The target is a rhodanese domain-containing protein from flowering plants (Mesangiospermae).

Target sequence: MEQPTAQQPQYSTPSAPYKVSQNSSETEVSTVDVLAAKDLVVGLGSHYLDVRTTEEFEKGHADVEKAANIPYMFATPEGRVKNPKFLEQVSSLYRKEDHIVVGCQSGVRSLHAATDLLGAGFKDVKNMGGGYLAWVENGLATRKPEAATDEVAAEP

Starting binder: QIFRIISKILRILDELWDIYYERGDPKGARIVDILIDRLQAFYDAVYEAEEEAEREREEEAAR

Folding the sequences together gives this model.
């Protein structure tokens, strides 16, 4: 039961990312692809935190049962401005030990938001890479926030 | 394919916005915000046009 042994050259690329550790939190943000994020928020019950503006959220968002929208930045005629109450607002909805996936439109704002949350002591925060755009590209379920719906009175 | 390319460009523009903001260049950041908004509107318009075209073909085929 023997296979012939052949020499195999081991060749690997040396370009590895650096860990950032100087004068910063020991935390580093985990970015997962959109399909992994979907498994976490749909299959495993992680919270989904959409950090897009309310205007973006109202046009359509990921159809996730445990979703909330807290903007990381506001759109103004003069440009983007940070939400100065972001950490306060997130802390009012979630405990530090909750499992949170953060998403925005493209994955950039949510990376910053996730970094801020980890720095504030949240224990498990992942960034959804590619954001809502990737969610839509992969055909994942979306919806709009529910408008108030008057129930039709039960009349014939 | 086109939506994947536009999404990559939107990500690059978001990163460019960060560079202008960190540099303390609000005029540059505002210009990048305008580009992002226009490109997102283009994405949305193309997406909706393709959905409408697909709906019309399905209705035609179902006659």
């Amino acid at each position: 039961m023997e296979q012939p042994t052949a020499q195999q050259p081991q060749y690997s690329t040396p370009s590895a990312p650096y860990k950032v550790s100087q004068n910063s939190s020991e935390t580093e943000v985990s970015t997962v692809d959109v399909l992994a994020a979907k498994d976490l928020v749909v299959g495993l019950g992680s919270h989904y935190l959409d950090v897009r503006t309310t205007e973006e959220f109202e046009k359509g968002h990921a159809d996730v049962e445990k979703a909330a929208n807290i903007p990381y930045m506001f759109a103004t005629p003069e440009g983007r401005v940070k939400n100065p109450k972001f950490l306060e607002q997130v802390s009012s909805l979630y405990r530090k030990e909750d499992h949170i996936v953060v998403g925005c439109q493209s994955g950039v704002r949510s990376l910053h938001a996730a970094t801020d949350l980890l720095g504030a002591g949240f224990k498990d925060v992942k960034n959804m890479g590619g954001g809502y755009l990737a969610w839509v590209e992969n055909g994942l379920a979306t919806r709009k926030p529910e408008a108030a719906t008057d129930e039709v009175a039960a009349e014939p | 394919q086109i939506f994947r390319i536009i999404s990559k460009i939107l990500r690059i523009l978001d990163e460019l916005w960060d560079i202008y903001y960190e540099r303390g260049d609000p005029k540059g950041a505002r210009i990048v915000d305008i580009l992002i908004d226009r490109l997102q509107a283009f994405y949305d318009a193309v997406y909706e046009a393709e959905e409408e075209a697909e709906r019309e073909r399905e209705e035609e085929a179902a006659r």

Everything said here about binding, from structures to outcomes, is computed rather than measured.

## Candidate 1: positions 7 and 21

S7->Y enlarges a side chain in the binder's first helix, and Y21->L shrinks another. The starting design, our first reference, has no reliable placement on the target, so neither old residue has known partners. The pair is predicted to be damaging, and the placement stays uncertain.

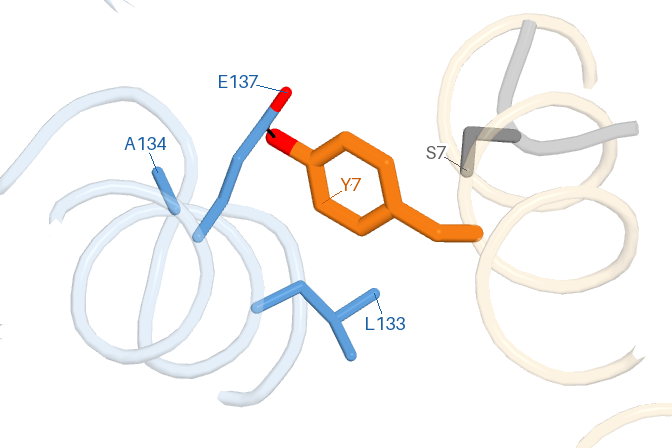
S7->Y near target L133, A134 and E137, with the old side chain gray, the new one orange and target residues blue. Each close-up shows one of several predicted models, with close polar atoms joined by dashes; only those that persist from model to model count as bonds in the text.

## Candidate 2: positions 18, 36 and 43

D18->E lengthens an acid in the first helix, while I36->T and Y43->R make the second helix more polar. Together they are predicted to be damaging. With no dependable pose before or after, contacts cannot say why.

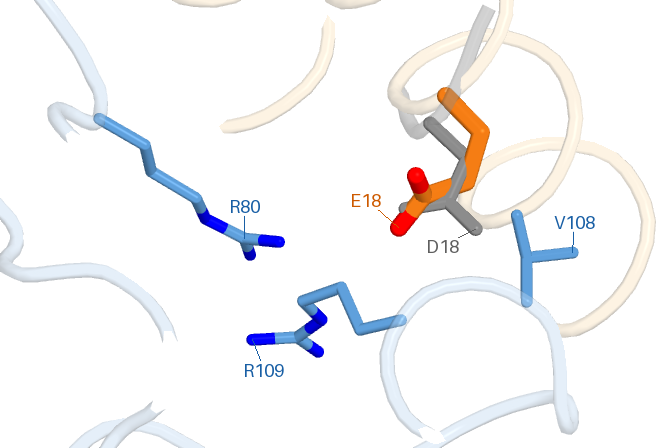
D18->E with target R80, V108 and R109, the old binder laid onto the new pose.

## Candidate 3: positions 14 and 30

D14->N removes a negative charge from the first helix, and R30->M a positive one from the second. The prediction is that this is damaging, with the binder still unsettled.

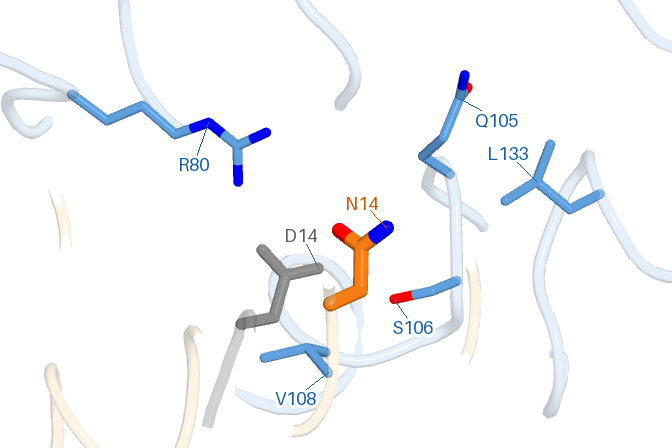
D14->N with target R80, Q105, S106, V108 and L133.

## Candidate 4: positions 14 and 30

D14->S and R30->Q neutralize the same positions with other polar side chains. This too is predicted to be damaging, and no trustworthy pose emerges. One of the charges may matter, but we cannot tell which.

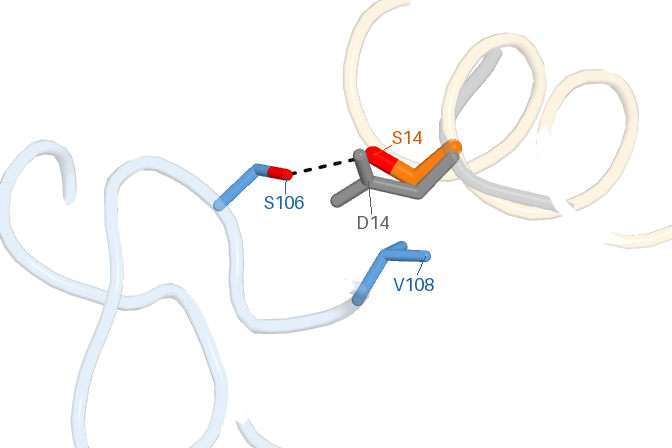
D14->S with target S106 and V108, the old binder laid onto the new pose.

## Candidate 5: positions 33 and 36

In the second helix, D33->N turns an acid into an amide and I36->V trims a methyl group. Modest as they are, the substitutions are predicted to be damaging, with no reliable contacts to explain it.

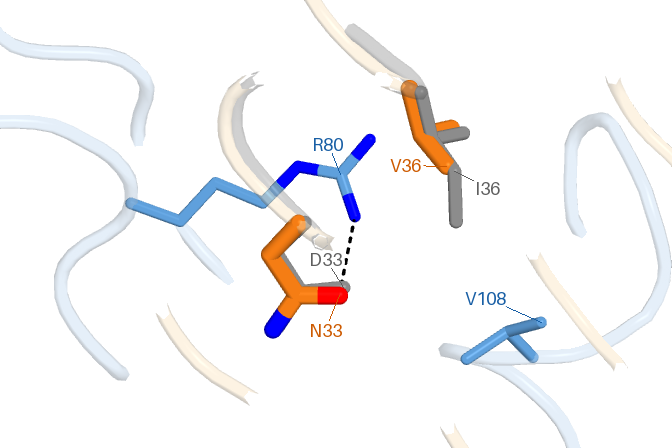
D33->N and I36->V with target R80 and V108, the old binder laid onto the new pose.

## Candidate 6: positions 17 and 40

W17->F shrinks an aromatic in the first helix, and Q40->I puts a hydrophobic side chain in the second. The combination is predicted to be damaging. Where the binder sits remains unclear.

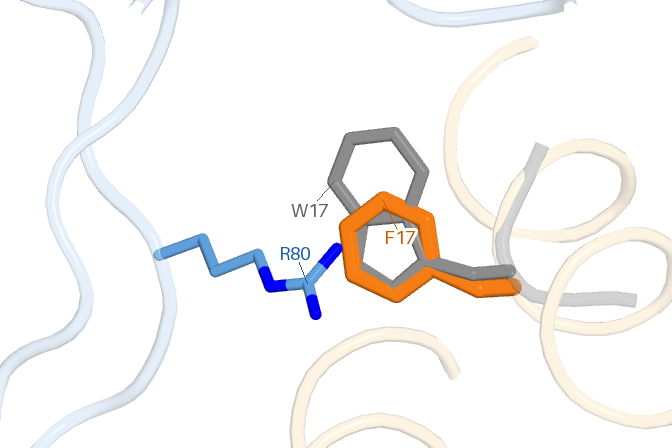
W17->F with target R80, the old binder laid onto the new pose.

## Candidate 7: positions 4 and 18

R4->H and D18->M replace two charged residues in the first helix, neither with established partners. The pair is predicted to be advantageous and becomes the reference.

The binder now has a credible pose. H4 hydrogen bonds to target E137, while M18 packs against target M73 and H112. A flexible, nonpolar methionine plausibly suits that patch better than aspartate, which is costly to strip of water, though either substitution could be responsible.

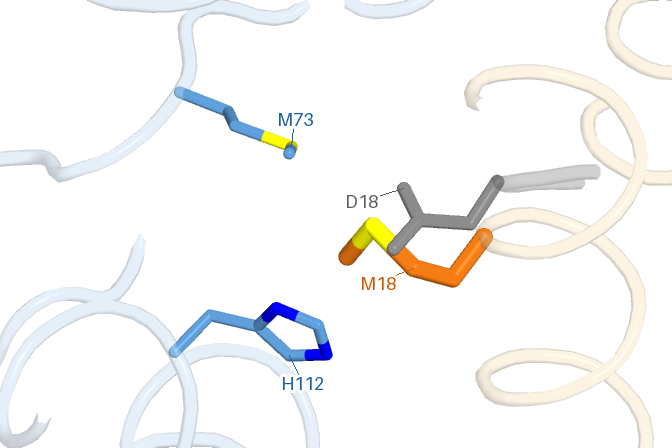
D18->M with target M73 and H112.

## Candidate 8: positions 3 and 36

F3->W and I36->F enlarge two peripheral residues: F3 grazes target E137, and I36 grazes target R80. The result is predicted to be damaging, and the pose becomes unreliable. The larger rings may fit poorly, but such faint original contacts offer little explanation.

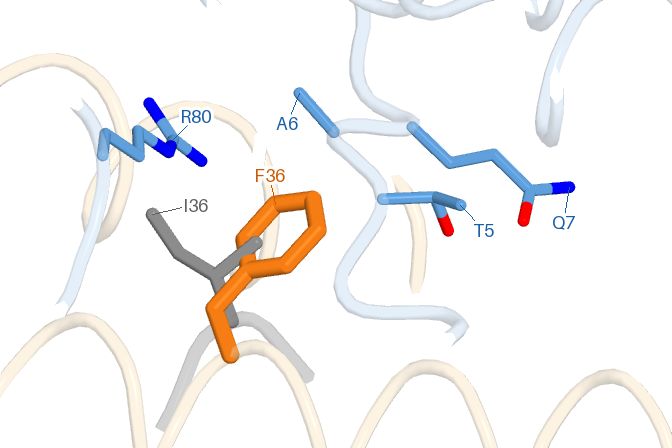
I36->F with target T5, A6, Q7 and R80.

## Candidate 9: positions 11 and 22

R11->K alters a residue that rests on target S106 and V108 and hydrogen bonds to the S106 backbone. E22->P replaces one that brushes target H112. These substitutions are predicted to be damaging, leaving no dependable pose. Proline is a natural suspect because it cannot donate a helical backbone hydrogen bond, though lysine may contribute.

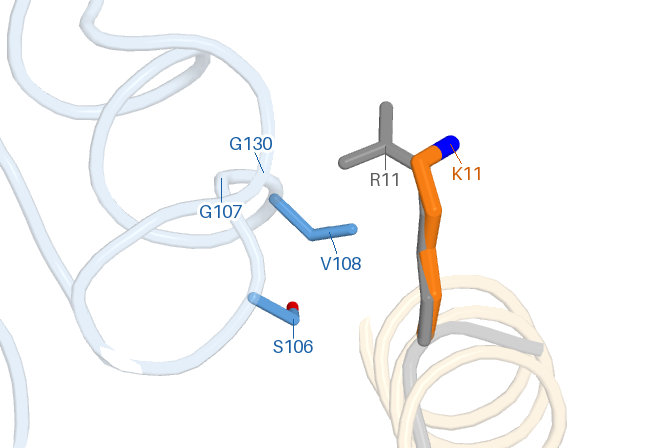
R11->K with target S106, G107, V108 and G130.

## Candidate 10: positions 22 and 23

E22->P now comes with R23->I at the end of the first helix. E22 lightly contacts target H112, and R23 has no lasting partner. The prediction is strongly damaging, again without a settled pose. Both proline candidates fare poorly, consistent with a disturbed helix, but neither tests it alone.

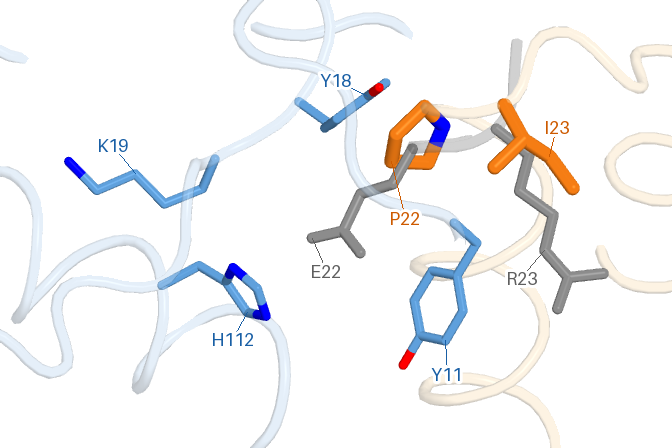
E22->P and R23->I with target Y11, Y18, K19 and H112, the variant laid onto the earlier design's pose.

## Candidate 11: positions 7 and 17

S7->R replaces a serine that touches target L133 and hydrogen bonds to E137. W17->F reduces a ring lying against target M73 and R80. Together they are predicted to be advantageous, giving a new reference.

R7 stretches across target L133, A134 and E137 and forms a salt bridge with E137. Arginine seems well matched here, with a nonpolar stem for packing and a charged tip for the acid. F17 keeps the tryptophan's partners, and binder Y21 gains packing on target M73 and V81 plus a hydrogen bond to the K82 backbone. W17->F also appeared in candidate 6, so its value may depend on the surrounding sequence.

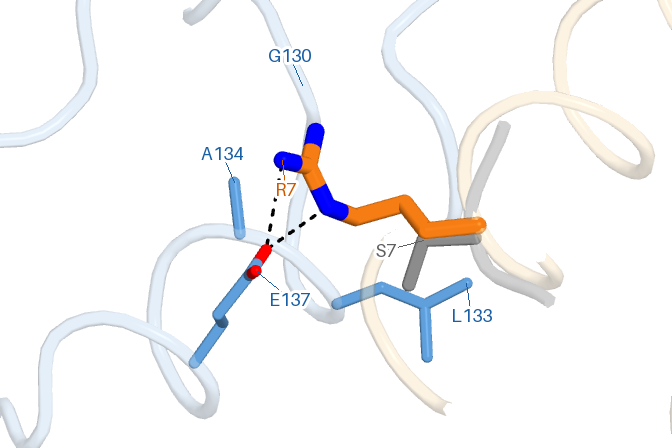
S7->R with target G130, L133, A134 and E137.

## Candidate 12: positions 3, 14 and 43

This candidate combines F3->L, D14->E and Y43->F. F3 has no persistent contact, and Y43 leans on target L133. D14 forms a salt bridge with target R80, hydrogen bonds to S106 and packs on V108. The set is predicted to be advantageous and is carried forward as the reference.

E14 reaches both target R80 and R109, keeping V108 but giving up the S106 bond. F43 stays on L133, and L3 remains unengaged. Binder R11 loses its packing on target V108, and binder D33 its bond to the target's R80 backbone. Glutamate's extra reach to a second arginine may outweigh these losses, although it is not tested separately.

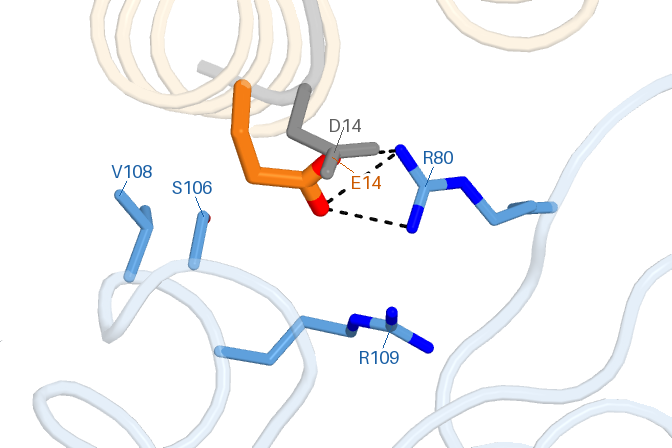
D14->E with target R80, S106, V108 and R109.

## Candidate 13: positions 7 and 15

R7->K changes the residue that covers target L133 and A134 and pairs with E137. E15->R reverses a charge resting on target V108. This pair is predicted to be strongly damaging.

K7 retains L133 and the salt bridge but no longer covers A134, and R15 still touches V108. Binder E14 and D33 even regain their hydrogen bonds, so the contacts hardly explain a drop this large. Repulsion between R15 and the target's arginines is one possibility.

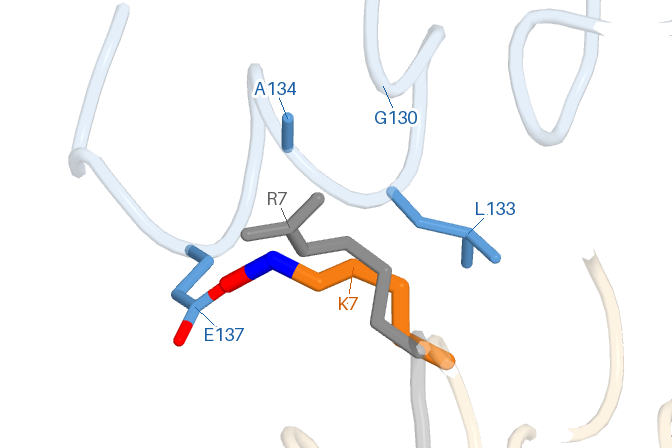
R7->K with target G130, L133, A134 and E137.

## Candidate 14: positions 32 and 56

V32->A and E56->Y alter second-helix residues with no steady hold on the target. They are predicted to be tolerated, making essentially no difference, and the reference stays. Neither new residue engages the target, which likely explains the indifference.

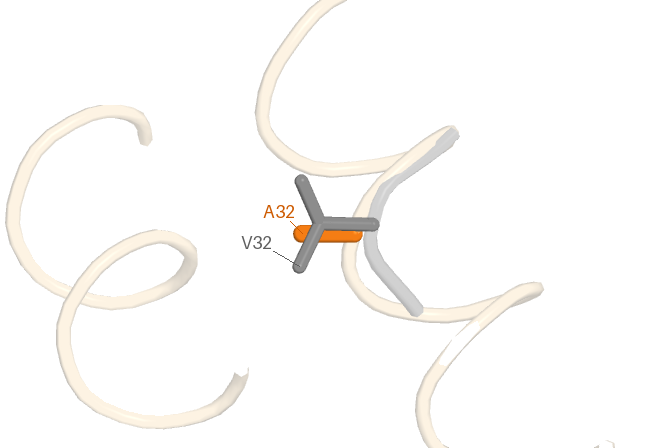
V32->A, with no target residue close enough to be drawn.

## Candidate 15: positions 1 and 4

Q1->Y replaces the terminal residue, which skims target E137. H4->R restores the original arginine where histidine packs and hydrogen bonds against E137. The outcome is predicted to be strongly damaging.

Y1 finds no stable partner. R4 still packs on E137, but the hydrogen bond now involves backbone, and no salt bridge forms. With candidate 7, this suggests that compact histidine fits better here, though position 4 never changes alone.

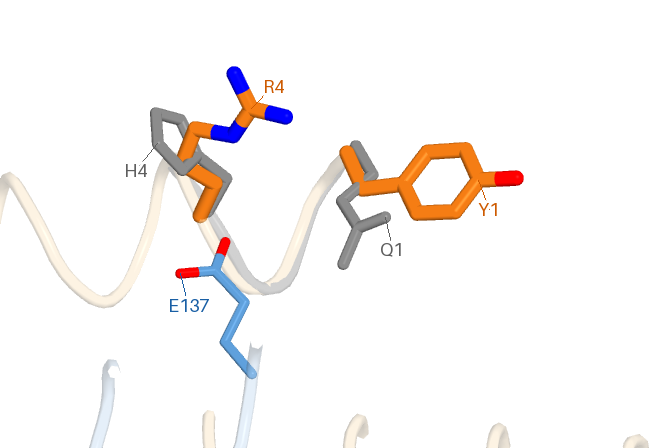
H4->R and Q1->Y with target E137.

## Candidate 16: positions 10, 11 and 47

L10->Y and Y47->D replace residues that pack on target L133 and V136, respectively. R11->Q shortens one that only just reaches target S106 and V108. The trio is predicted to be damaging.

Contacts do appear: Y10 adds target Q105 and S106, Q11 packs on S106 and bonds to its backbone, binder E14 bonds to S106, and binder D44 pairs with target K59. But D47 loses V136, and the new contacts may not make up for that lost hydrophobic packing.

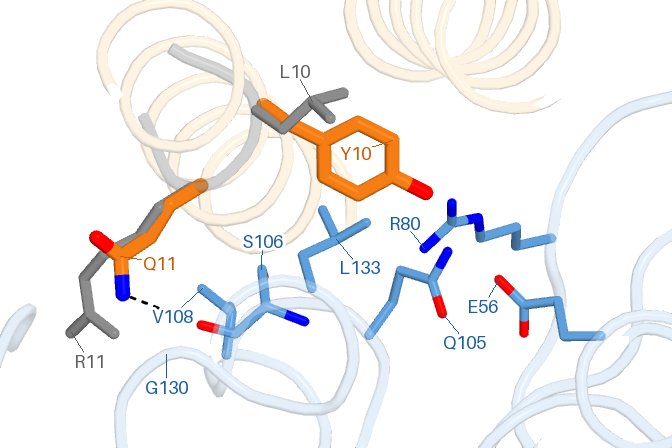
L10->Y and R11->Q with target E56, R80, Q105, S106, V108, G130 and L133.

## Candidate 17: positions 14, 15 and 33

E14->A, E15->K and D33->Q remove three acids. E14 bridges target R80 and R109, both glutamates touch target V108, and D33 packs and forms a salt bridge with R80. The change is predicted to be strongly damaging, and the pose is no longer reliable. The likely cause is lost charge pairing with the target's arginines, perhaps worsened by the added lysine.

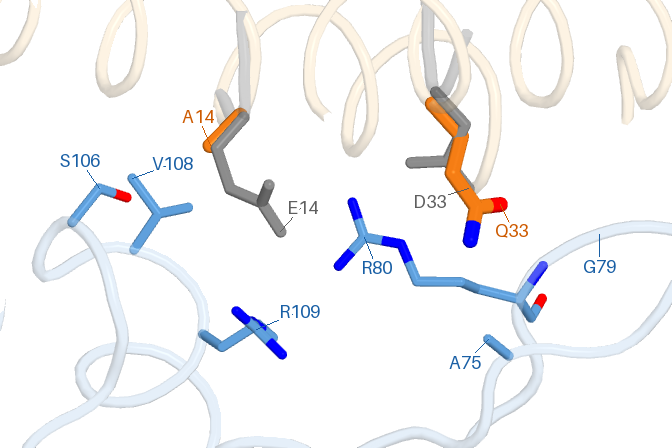
E14->A and D33->Q with target R80, S106, V108 and R109, the variant laid onto the earlier design's pose.

## Candidate 18: positions 1, 11 and 12

Q1->S, R11->Q and I12->R involve marginal residues. Q1 grazes target E137, R11 grazes target S106 and V108, and I12 has no regular partner. The set is predicted to be advantageous and becomes the reference.

The contacts stay much the same and do not explain the gain. Replacing isoleucine with arginine could simply give the helix a more water-friendly surface.

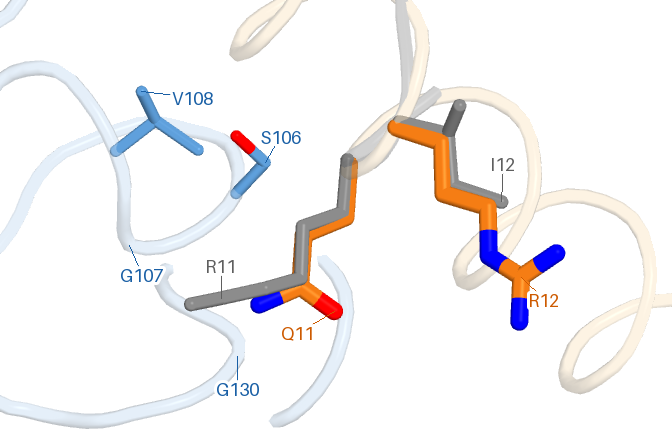
R11->Q and I12->R with target S106, G107, V108 and G130.

## What the target wants

Candidate 18 is the best design overall, combining its substitutions with those of candidates 7, 11 and 12. It is predicted to be far better than the start, with a confidently modelled interface.

Final binder: SILHIIRKILQRLEELFMIYYERGDPKGARIVDILIDRLQAFFDAVYEAEEEAEREREEEAAR

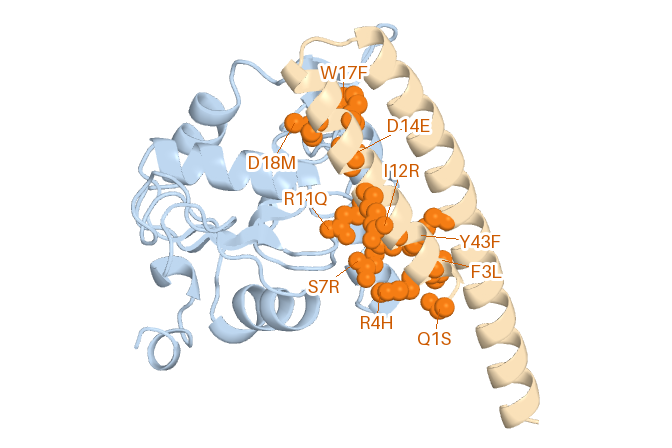
The whole final complex, with the target pale blue, the binder pale orange and side chains that differ from the start as orange spheres.

The predictions favor a first helix that matches the target's charges: histidine at binder position 4 and arginine at 7 for target E137, and glutamate at 14 for target R80 and R109. Binder D33 supports the R80 pairing from the second helix.

They also favor hydrophobic cover on two patches. Binder L10, F43 and Y47 cover target L133 and V136. Binder F17, M18 and Y21 cover the surface around target M73, V81 and H112, with Y21 also bonding to the K82 backbone. Binder E15 rests on target V108, while binder E22 and Q40 hydrogen bond to target H112 and Q105.

Because substitutions came in groups, the cautions are inferences. The predictions disfavor removing the acids at binder positions 14 and 33, or placing a positive charge at 15, arginine at 4, proline at 22 or aspartate at 47. Extra contacts alone do not guarantee a better predicted binder.